The target is an acetyltransferase from Bacteroidota, possibly a single domain of it.

Target sequence: MKTAKELMLASEPYRAMGKELFEDRQYAKEELYKYNSLAPSKIKERNQIIKKLFAKTGSRLFIEPPFRCDYGYNIEIGDNFYANYNCTILDGAKVSIGENVMFAPNVSLFTAGHPIHATPRNEGVGICLSYYYRRQCMDRR

Starting nanobody, numbered sequentially along the chain: QVQLVESGGGLVQVGGSLRLSCVVSGSVSSGGRMGWYRQAPGKRREMVADIWPNGRANYAGSVKGRFTISRDNAKKTSYLQMNNVKPEDTGVYYCRLRSSDVYWGQGTQVTVSS

The two are predicted to dock like this:
Amino acid sequence: MKTAKELMLASEPYRAMGKELFEDRQYAKEELYKYNSLAPSKIKERNQIIKKLFAKTGSRLFIEPPFRCDYGYNIEIGDNFYANYNCTILDGAKVSIGENVMFAPNVSLFTAGHPIHATPRNEGVGICLSYYYRRQCMDRR
Amino acid sequence: QVQLVESGGGLVQVGGSLRLSCVVSGSVSSGGRMGWYRQAPGKRREMVADIWPNGRANYAGSVKGRFTISRDNAKKTSYLQMNNVKPEDTGVYYCRLRSSDVYWGQGTQVTVSS
Repeated sequence: MKTAKELMLASEPYRAMGKELFEDRQYAKEELYKYNSLAPSKIKERNQIIKKLFAKTGSRLFIEPPFRCDYGYNIEIGDNFYANYNCTILDGAKVSIGENVMFAPNVSLFTAGHPIHATPRNEGVGICLSYYYRRQCMDRR
Repeated sequence: QVQLVESGGGLVQVGGSLRLSCVVSGSVSSGGRMGWYRQAPGKRREMVADIWPNGRANYAGSVKGRFTISRDNAKKTSYLQMNNVKPEDTGVYYCRLRSSDVYWGQGTQVTVSS
């Protein structure tokens, strides 16, 4: 029998109230509360929270607060990731973001129980995940 | 390919100490909860300890005060320091990573002898 997390990752109907998944979301909320409460000068501290929270990052990243996500561990980003203010990633399914991607302000990624595939995985190009966005991503190439 | 490799198991006398290590390799999720589980023959696999990326740890009641879990995020490694071991600590110890997927190691045998 699949666990609630396995159902989530396989894009099966998602049940947010499983104890283990609830603990994972609470952990992410607590870390992001710290992230969003840090003074503007605490850039290193913010980056360390992201590097611990995300499944994978590059060495260089900059995410303007406020930032929110459900889990963090379903998010992989390449090197030189930049996100402007008010980025939200509801990572109930896998989110893969490639190299050198820049998000404009107010980018929202909603997996809606389905993985986001292929659009953010290629290196050297900016991407825009379009079908749930209210704002367009910047394309660096 | 993600691999979890346990090491440090073996024979230890009652009251002794043993340190287990688990190294995670491959293109791997680094933001998840790492843990140690154990299984005696004929019994269900049970949680021993787990630890979040920020260092917060949880322990099964049967090992509190005797075992310590820690992690080195840069090395993608977790450690289980087992002190004052008891016969009931005998079993196969499995490393677990909860990240974008759930990954298990192959296990390392710990045998506590009189």

All structures and binding changes described here are computational predictions, not laboratory measurements.

The predicted effect of Arg33Gly + Asn54His + Ser99Gln on binding is strongly detrimental. In the starting design, the first baseline, Arg33 (CDR1) forms salt bridges with target Glu23 and Asp24, Asn54 (CDR2) hydrogen-bonds to target Tyr27 and Glu31, and the Ser99 backbone (CDR3) bonds to target Lys5. The variant has no reliable pose. Removing a positive charge from an acidic patch is one plausible cause.

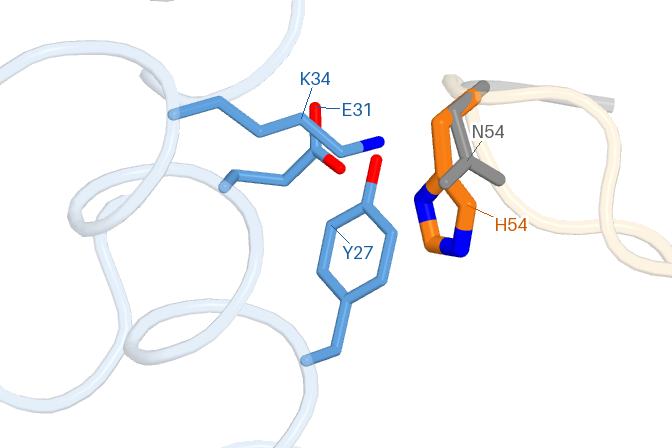
Asn54His overlaid on the baseline pose near target Tyr27 and Glu31, with the old side chain gray, the new one orange and target residues blue. In every panel, a dashed line is a polar contact in that particular model; the text follows the consensus of the predictions, so the two can differ.

Modelled binding by the Ser29Thr + Ser30Thr + Asn54Gly + Arg56Lys variant trails that of the baseline. Thr29 gains hydrogen bonds to the backbone of target Ala55, while Thr30 remains peripheral. In CDR2, however, Gly54 keeps only a backbone bond to target Tyr27, and Lys56 loses arginine's salt bridge with target Glu30. These losses may outweigh the gain.

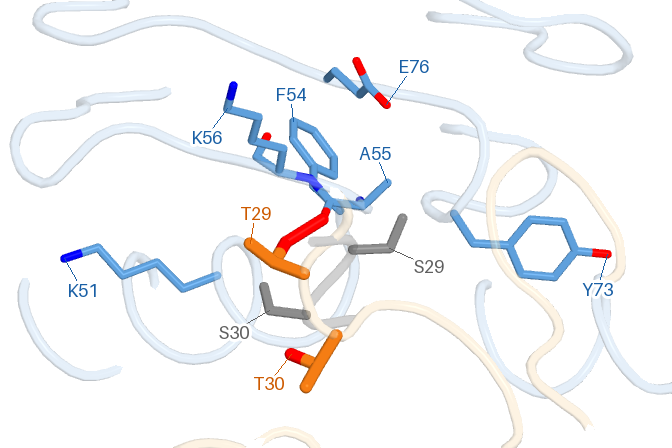
Ser29Thr and Ser30Thr near target Lys51, Phe54, Ala55 and Lys56.

Gly32Pro + Ser99Thr + Ser100Gly seems, in the prediction, to leave affinity about intact. Pro32 only grazes target Tyr73. Positions 99 and 100 give up backbone bonds to target Lys5 and Tyr73, respectively, which suggests that neither bond is essential. The baseline is unchanged.

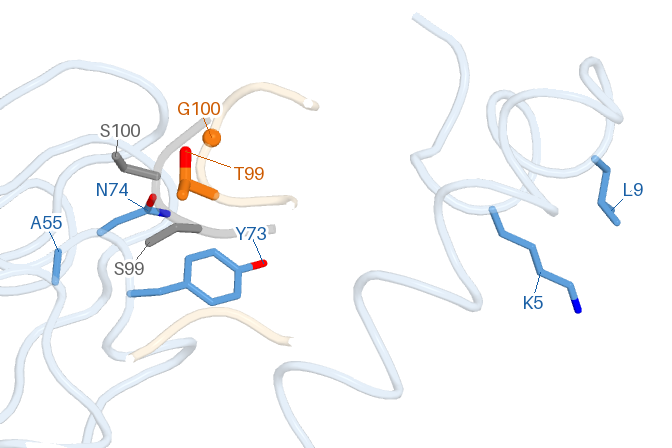
Ser99Thr and Ser100Gly near target Lys5, Tyr73 and Asn74.

One would expect the Pro53Tyr + Asn54Gln + Arg98Gln + Ser100Thr variant to bind much more weakly than the baseline. It cannot be placed with confidence. Glutamine lacks the charge with which Arg98 pairs with target Glu20 and Asp24, and larger residues at 53 and 54 may crowd target Tyr27.

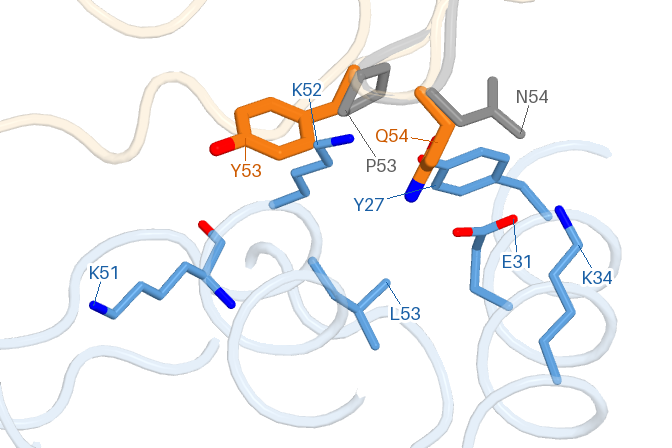
Pro53Tyr and Asn54Gln overlaid on the baseline pose near target Tyr27 and Glu31.

The Arg98Lys variant is assessed next, and its predicted binding is stronger than that of the baseline. Lysine gives up arginine's contacts with target Glu20, keeps the salt bridge with Asp24 and adds a hydrogen bond to Tyr73, against which binder Ser99 now also rests. Closer engagement of this ring may explain the gain. The variant becomes the baseline.

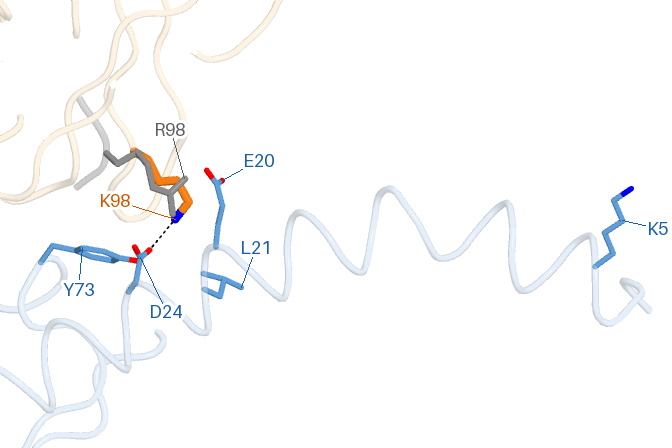
Arg98Lys near target Glu20, Asp24 and Tyr73.

The computed effect of Arg33Asp + Pro53Gly + Ser100Tyr is severely detrimental, and no dependable pose emerges. Aspartate would face target Glu23 and Asp24 with a like charge, probably repelling them. The variant also removes proline's contact with target Tyr27 and adds bulk beside target Tyr73.

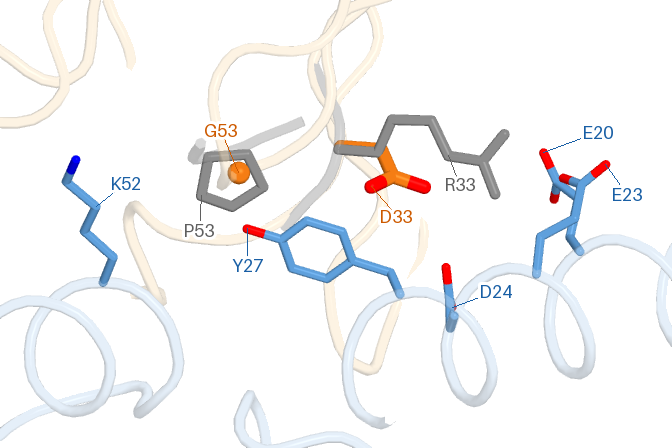
Arg33Asp and Pro53Gly overlaid on the baseline pose near target Glu23, Asp24 and Tyr27.

Predicted binding by the Trp52Arg + Lys98Arg + Ser100Ala variant falls far behind that of the baseline. Trp52 lies against target Glu23, Asp24 and Tyr27. Arginine there still touches Tyr27 and forms a salt bridge with Asp24, whereas position 98 loses its own bridge to that residue. Arg98 and Ala100 both bond to target Tyr73. The new charge at 52 may be a poor substitute for an aromatic face.

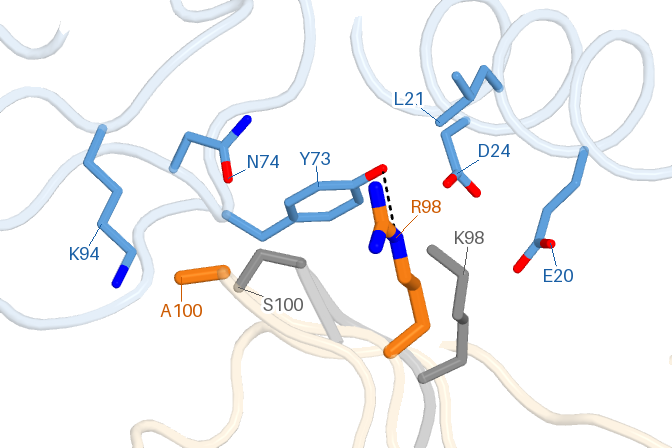
Lys98Arg and Ser100Ala near target Asp24, Tyr73 and Asn74.

Gly31Asp + Arg33Asn + Ser99Ala appears to diminish predicted affinity sharply, leaving the pose uncertain. Neutral asparagine cannot reproduce the salt bridges from position 33 to target Glu23 and Asp24. Asp31 adds an acid where glycine only brushes the target, and Ala99 replaces a serine that contacts target Tyr73.

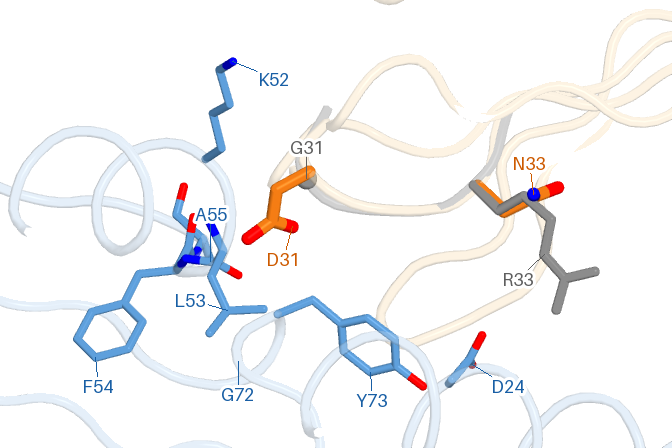
Gly31Asp and Arg33Asn overlaid on the baseline pose near target Asp24, Lys52 and Tyr73.

The Pro53Asp + Arg96Asn + Ser100Phe variant would be expected to bind far less tightly than the baseline. No convincing complex is obtained. Asn96 forfeits the CDR3 salt bridge with target Glu20, Asp53 puts a charge against target Tyr27, and Phe100 may be too large for the space beside target Tyr73.

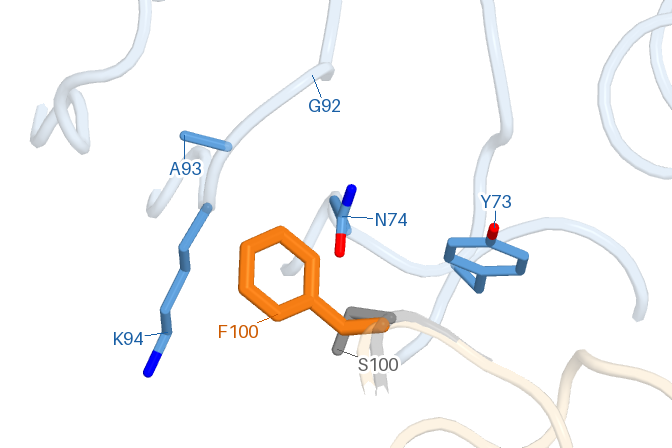
Ser100Phe overlaid on the baseline pose near target Tyr73, Asn74 and Lys94.

For the Arg33Lys variant, computed binding is much weaker than that of the baseline. The charge is conserved, but its target partners shift from Glu23 and Asp24 to Glu20 and Asp24. Binder Trp52 trades its contact with target Glu23 for one with Tyr73, and Asn54 loses its backbone bond to target Tyr27. In this background, lysine seems to unsettle the seating of CDR2.

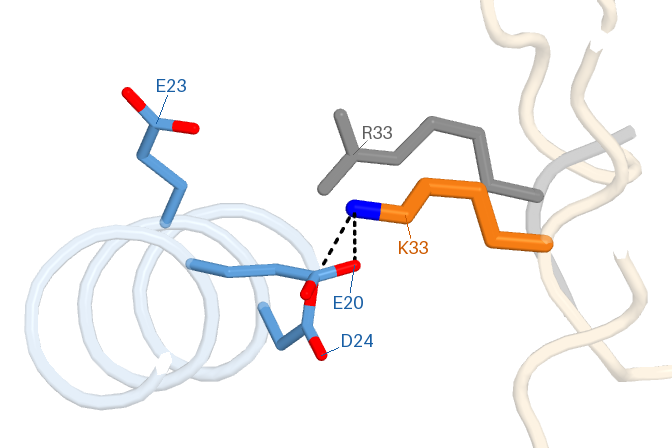
Arg33Lys near target Glu20, Glu23 and Asp24.

The modelled effect of Arg33Asn + Lys98Arg + Ser100Glu is highly unfavorable, with no trustworthy pose. Position 33 again loses its charge, and Glu100 replaces a small residue on target Tyr73 with a longer, acidic one. Either could contribute, and the part played by Arg98 cannot be separated.

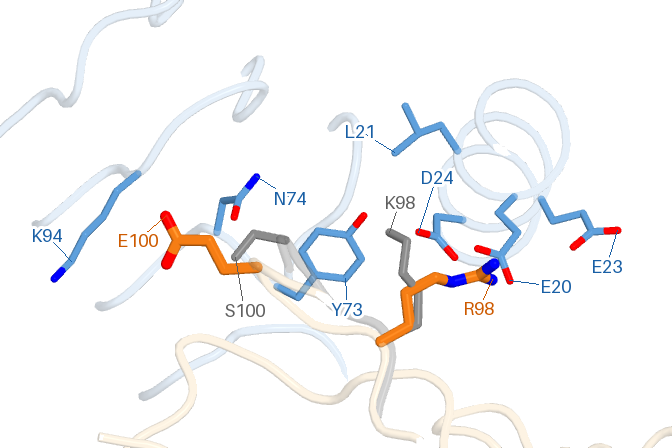
Lys98Arg and Ser100Glu overlaid on the baseline pose near target Asp24, Tyr73 and Lys94.

Binding by the Ser29Asn + Gly32Asp + Asn54Ser + Arg96Asn variant is predicted to lag far behind that of the baseline. Its placement is unresolved. Serine may be too short to reach target Glu31 as Asn54 does, and Asn96 cannot form the salt bridge with target Glu20. The CDR1 mutations alter positions beside target Ala55 and Tyr73.

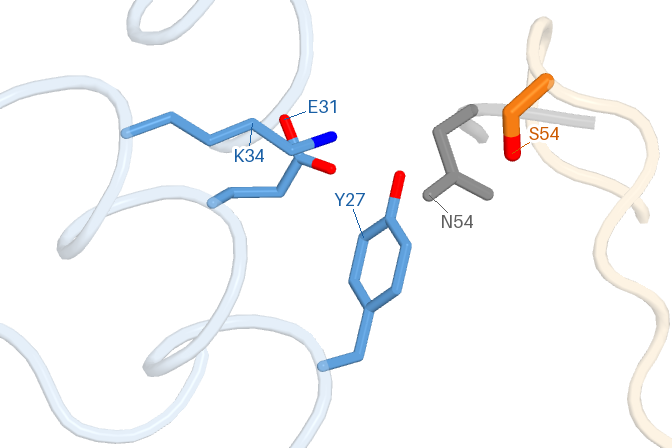
Asn54Ser near target Tyr27, Glu31 and Lys34.

Arg33Lys + Pro53Gly + Ser99Ala seems to enhance modelled affinity. Lys33 again pairs with target Glu20 and Asp24, while Gly53 and Ala99 barely reach target Tyr27 and Tyr73, on which their predecessors rest. Binder Ser29 gains hydrogen bonds to the backbone of target Phe54 and Ala55. Since Arg33Lys alone fares poorly, one or both smaller residues may let the loops settle around the lysine. All three mutations enter the baseline.

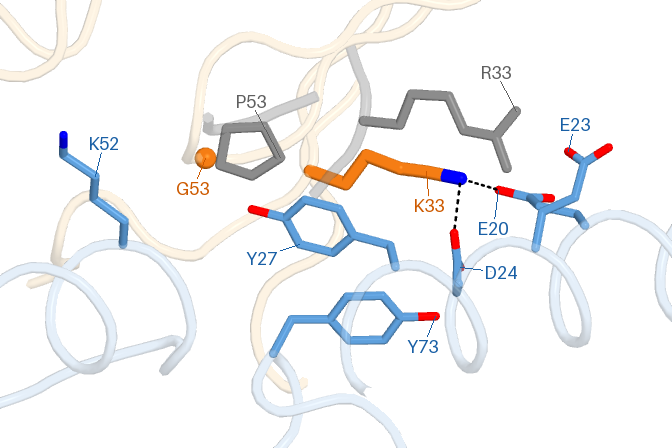
Arg33Lys and Pro53Gly near target Glu20, Asp24 and Tyr27.

One would expect Lys33Tyr + Arg56Tyr + Ser100Tyr to weaken binding greatly relative to this baseline. The prediction yields no credible pose. The tyrosines remove the salt bridges from Lys33 to target Glu20 and Asp24 and from Arg56 to target Glu30. They also replace Ser100, which now fits against target Glu76 and Lys94, probably with little room to spare.

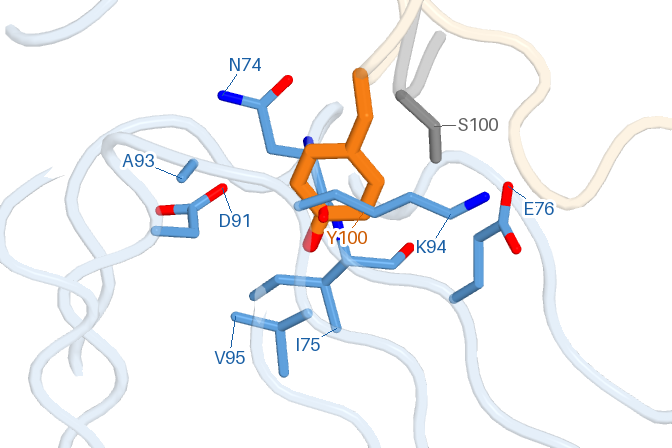
Ser100Tyr overlaid on the baseline pose near target Asn74, Glu76 and Lys94.

With Val28Thr + Lys33Arg + Lys98Arg + Ala99Ile, predicted binding is far weaker than that of the baseline. Thr28 stays marginal, and Arg33 returns to target Glu23 and Asp24. Arg98 touches target Glu20, Leu21 and Tyr73 but forms neither of lysine's salt bridges, to Glu20 and Asp24. Ile99 leans on target Tyr73, and Ser29 loses its bonds to the target backbone. The added bulk may displace CDR1.

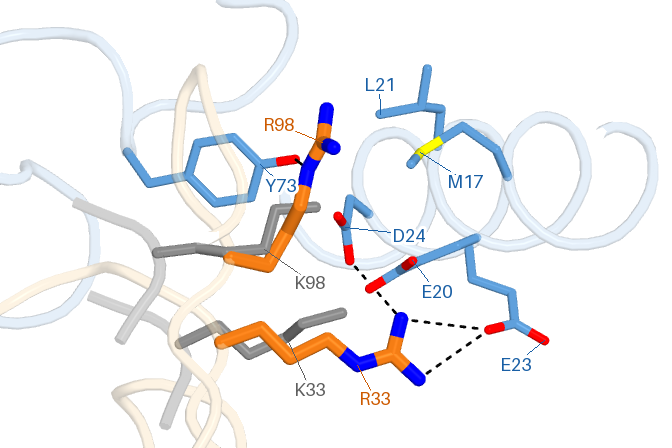
Lys33Arg and Lys98Arg near target Glu20, Glu23, Asp24 and Tyr73.

The predicted effect of Ser29Phe + Trp52Phe + Lys98Arg + Ser100Gly is favorable. Phe29 exchanges serine's hydrogen bonds for packing against target Ala55 and Lys56. Phe52 keeps an aromatic face on target Tyr27 and lies against Asp24. Arg98 retains the salt bridge with target Glu20, though not Asp24. Gly100 gives up contacts with target Glu76 and Lys94 but bonds through its backbone to Tyr73 and Asn74, and binder Asp101 gains a salt bridge with target Lys94. No single mutation can be credited, and all four are carried forward.

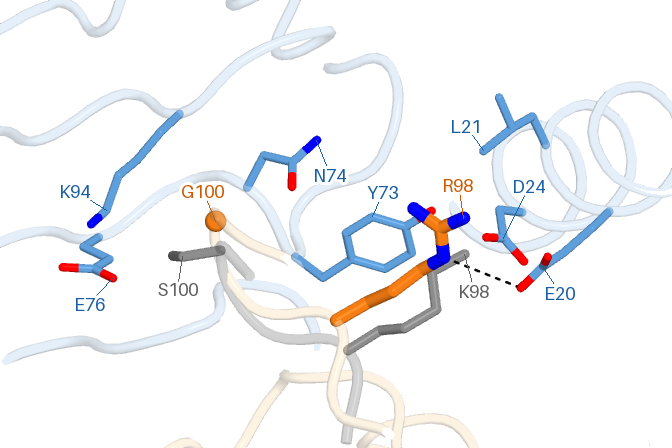
Lys98Arg and Ser100Gly near target Glu20, Tyr73, Asn74 and Lys94.

Computed binding by the Phe52Ile variant trails that of the baseline by a wide margin, and the pose is no longer reliable. Isoleucine is hydrophobic but branched, so this isolated change suggests that target Asp24 and Tyr27 are better met by a flat ring.

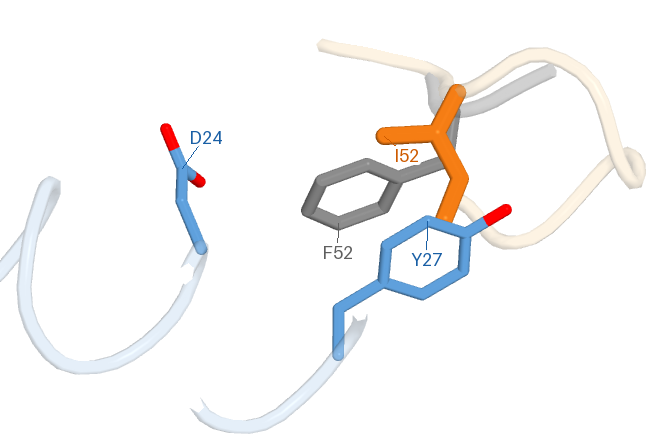
Phe52Ile overlaid on the baseline pose near target Asp24 and Tyr27.

The best design overall carries Ser29Phe + Arg33Lys + Trp52Phe + Pro53Gly + Ser99Ala + Ser100Gly, with position 98 restored to arginine. It has a confidently modelled interface and is predicted to bind far better than the start.

Final sequence: QVQLVESGGGLVQVGGSLRLSCVVSGSVFSGGKMGWYRQAPGKRREMVADIFGNGRANYAGSVKGRFTISRDNAKKTSYLQMNNVKPEDTGVYYCRLRAGDVYWGQGTQVTVSS

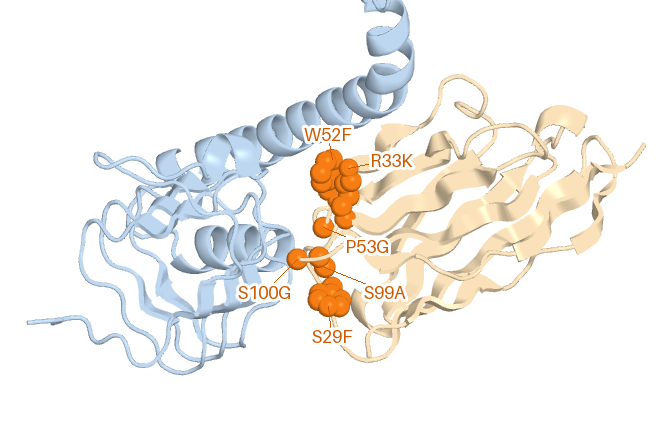
The final complex, with the target pale blue, the binder pale orange and side chains that differ from the start as orange spheres.

The predictions favor positive charges at binder positions 33, 96 and 98, facing target Glu20 and Asp24, with Arg56 reaching target Glu30. The choice between lysine and arginine at 33 and 98 depends on the other residues present. Target Tyr27 is best served by an aromatic ring at 52 and by Asn54, which also bonds to target Glu31. Small residues suit 53, 99 and 100, where the backbone of Gly100 meets target Tyr73 and Asn74 and the adjacent Asp101 pairs with target Lys94. In CDR1, Phe29 covers target Ala55 and Lys56, while Ser30 and Gly31 bond to the target backbone.

The predictions disfavor a nonaromatic residue at 52, loss of positive charge at 33, 96 or 98, replacement of Asn54, and bulky or acidic residues at 100. Only the preference at 52 is supported by a single mutation; the others are inferred from variants carrying several.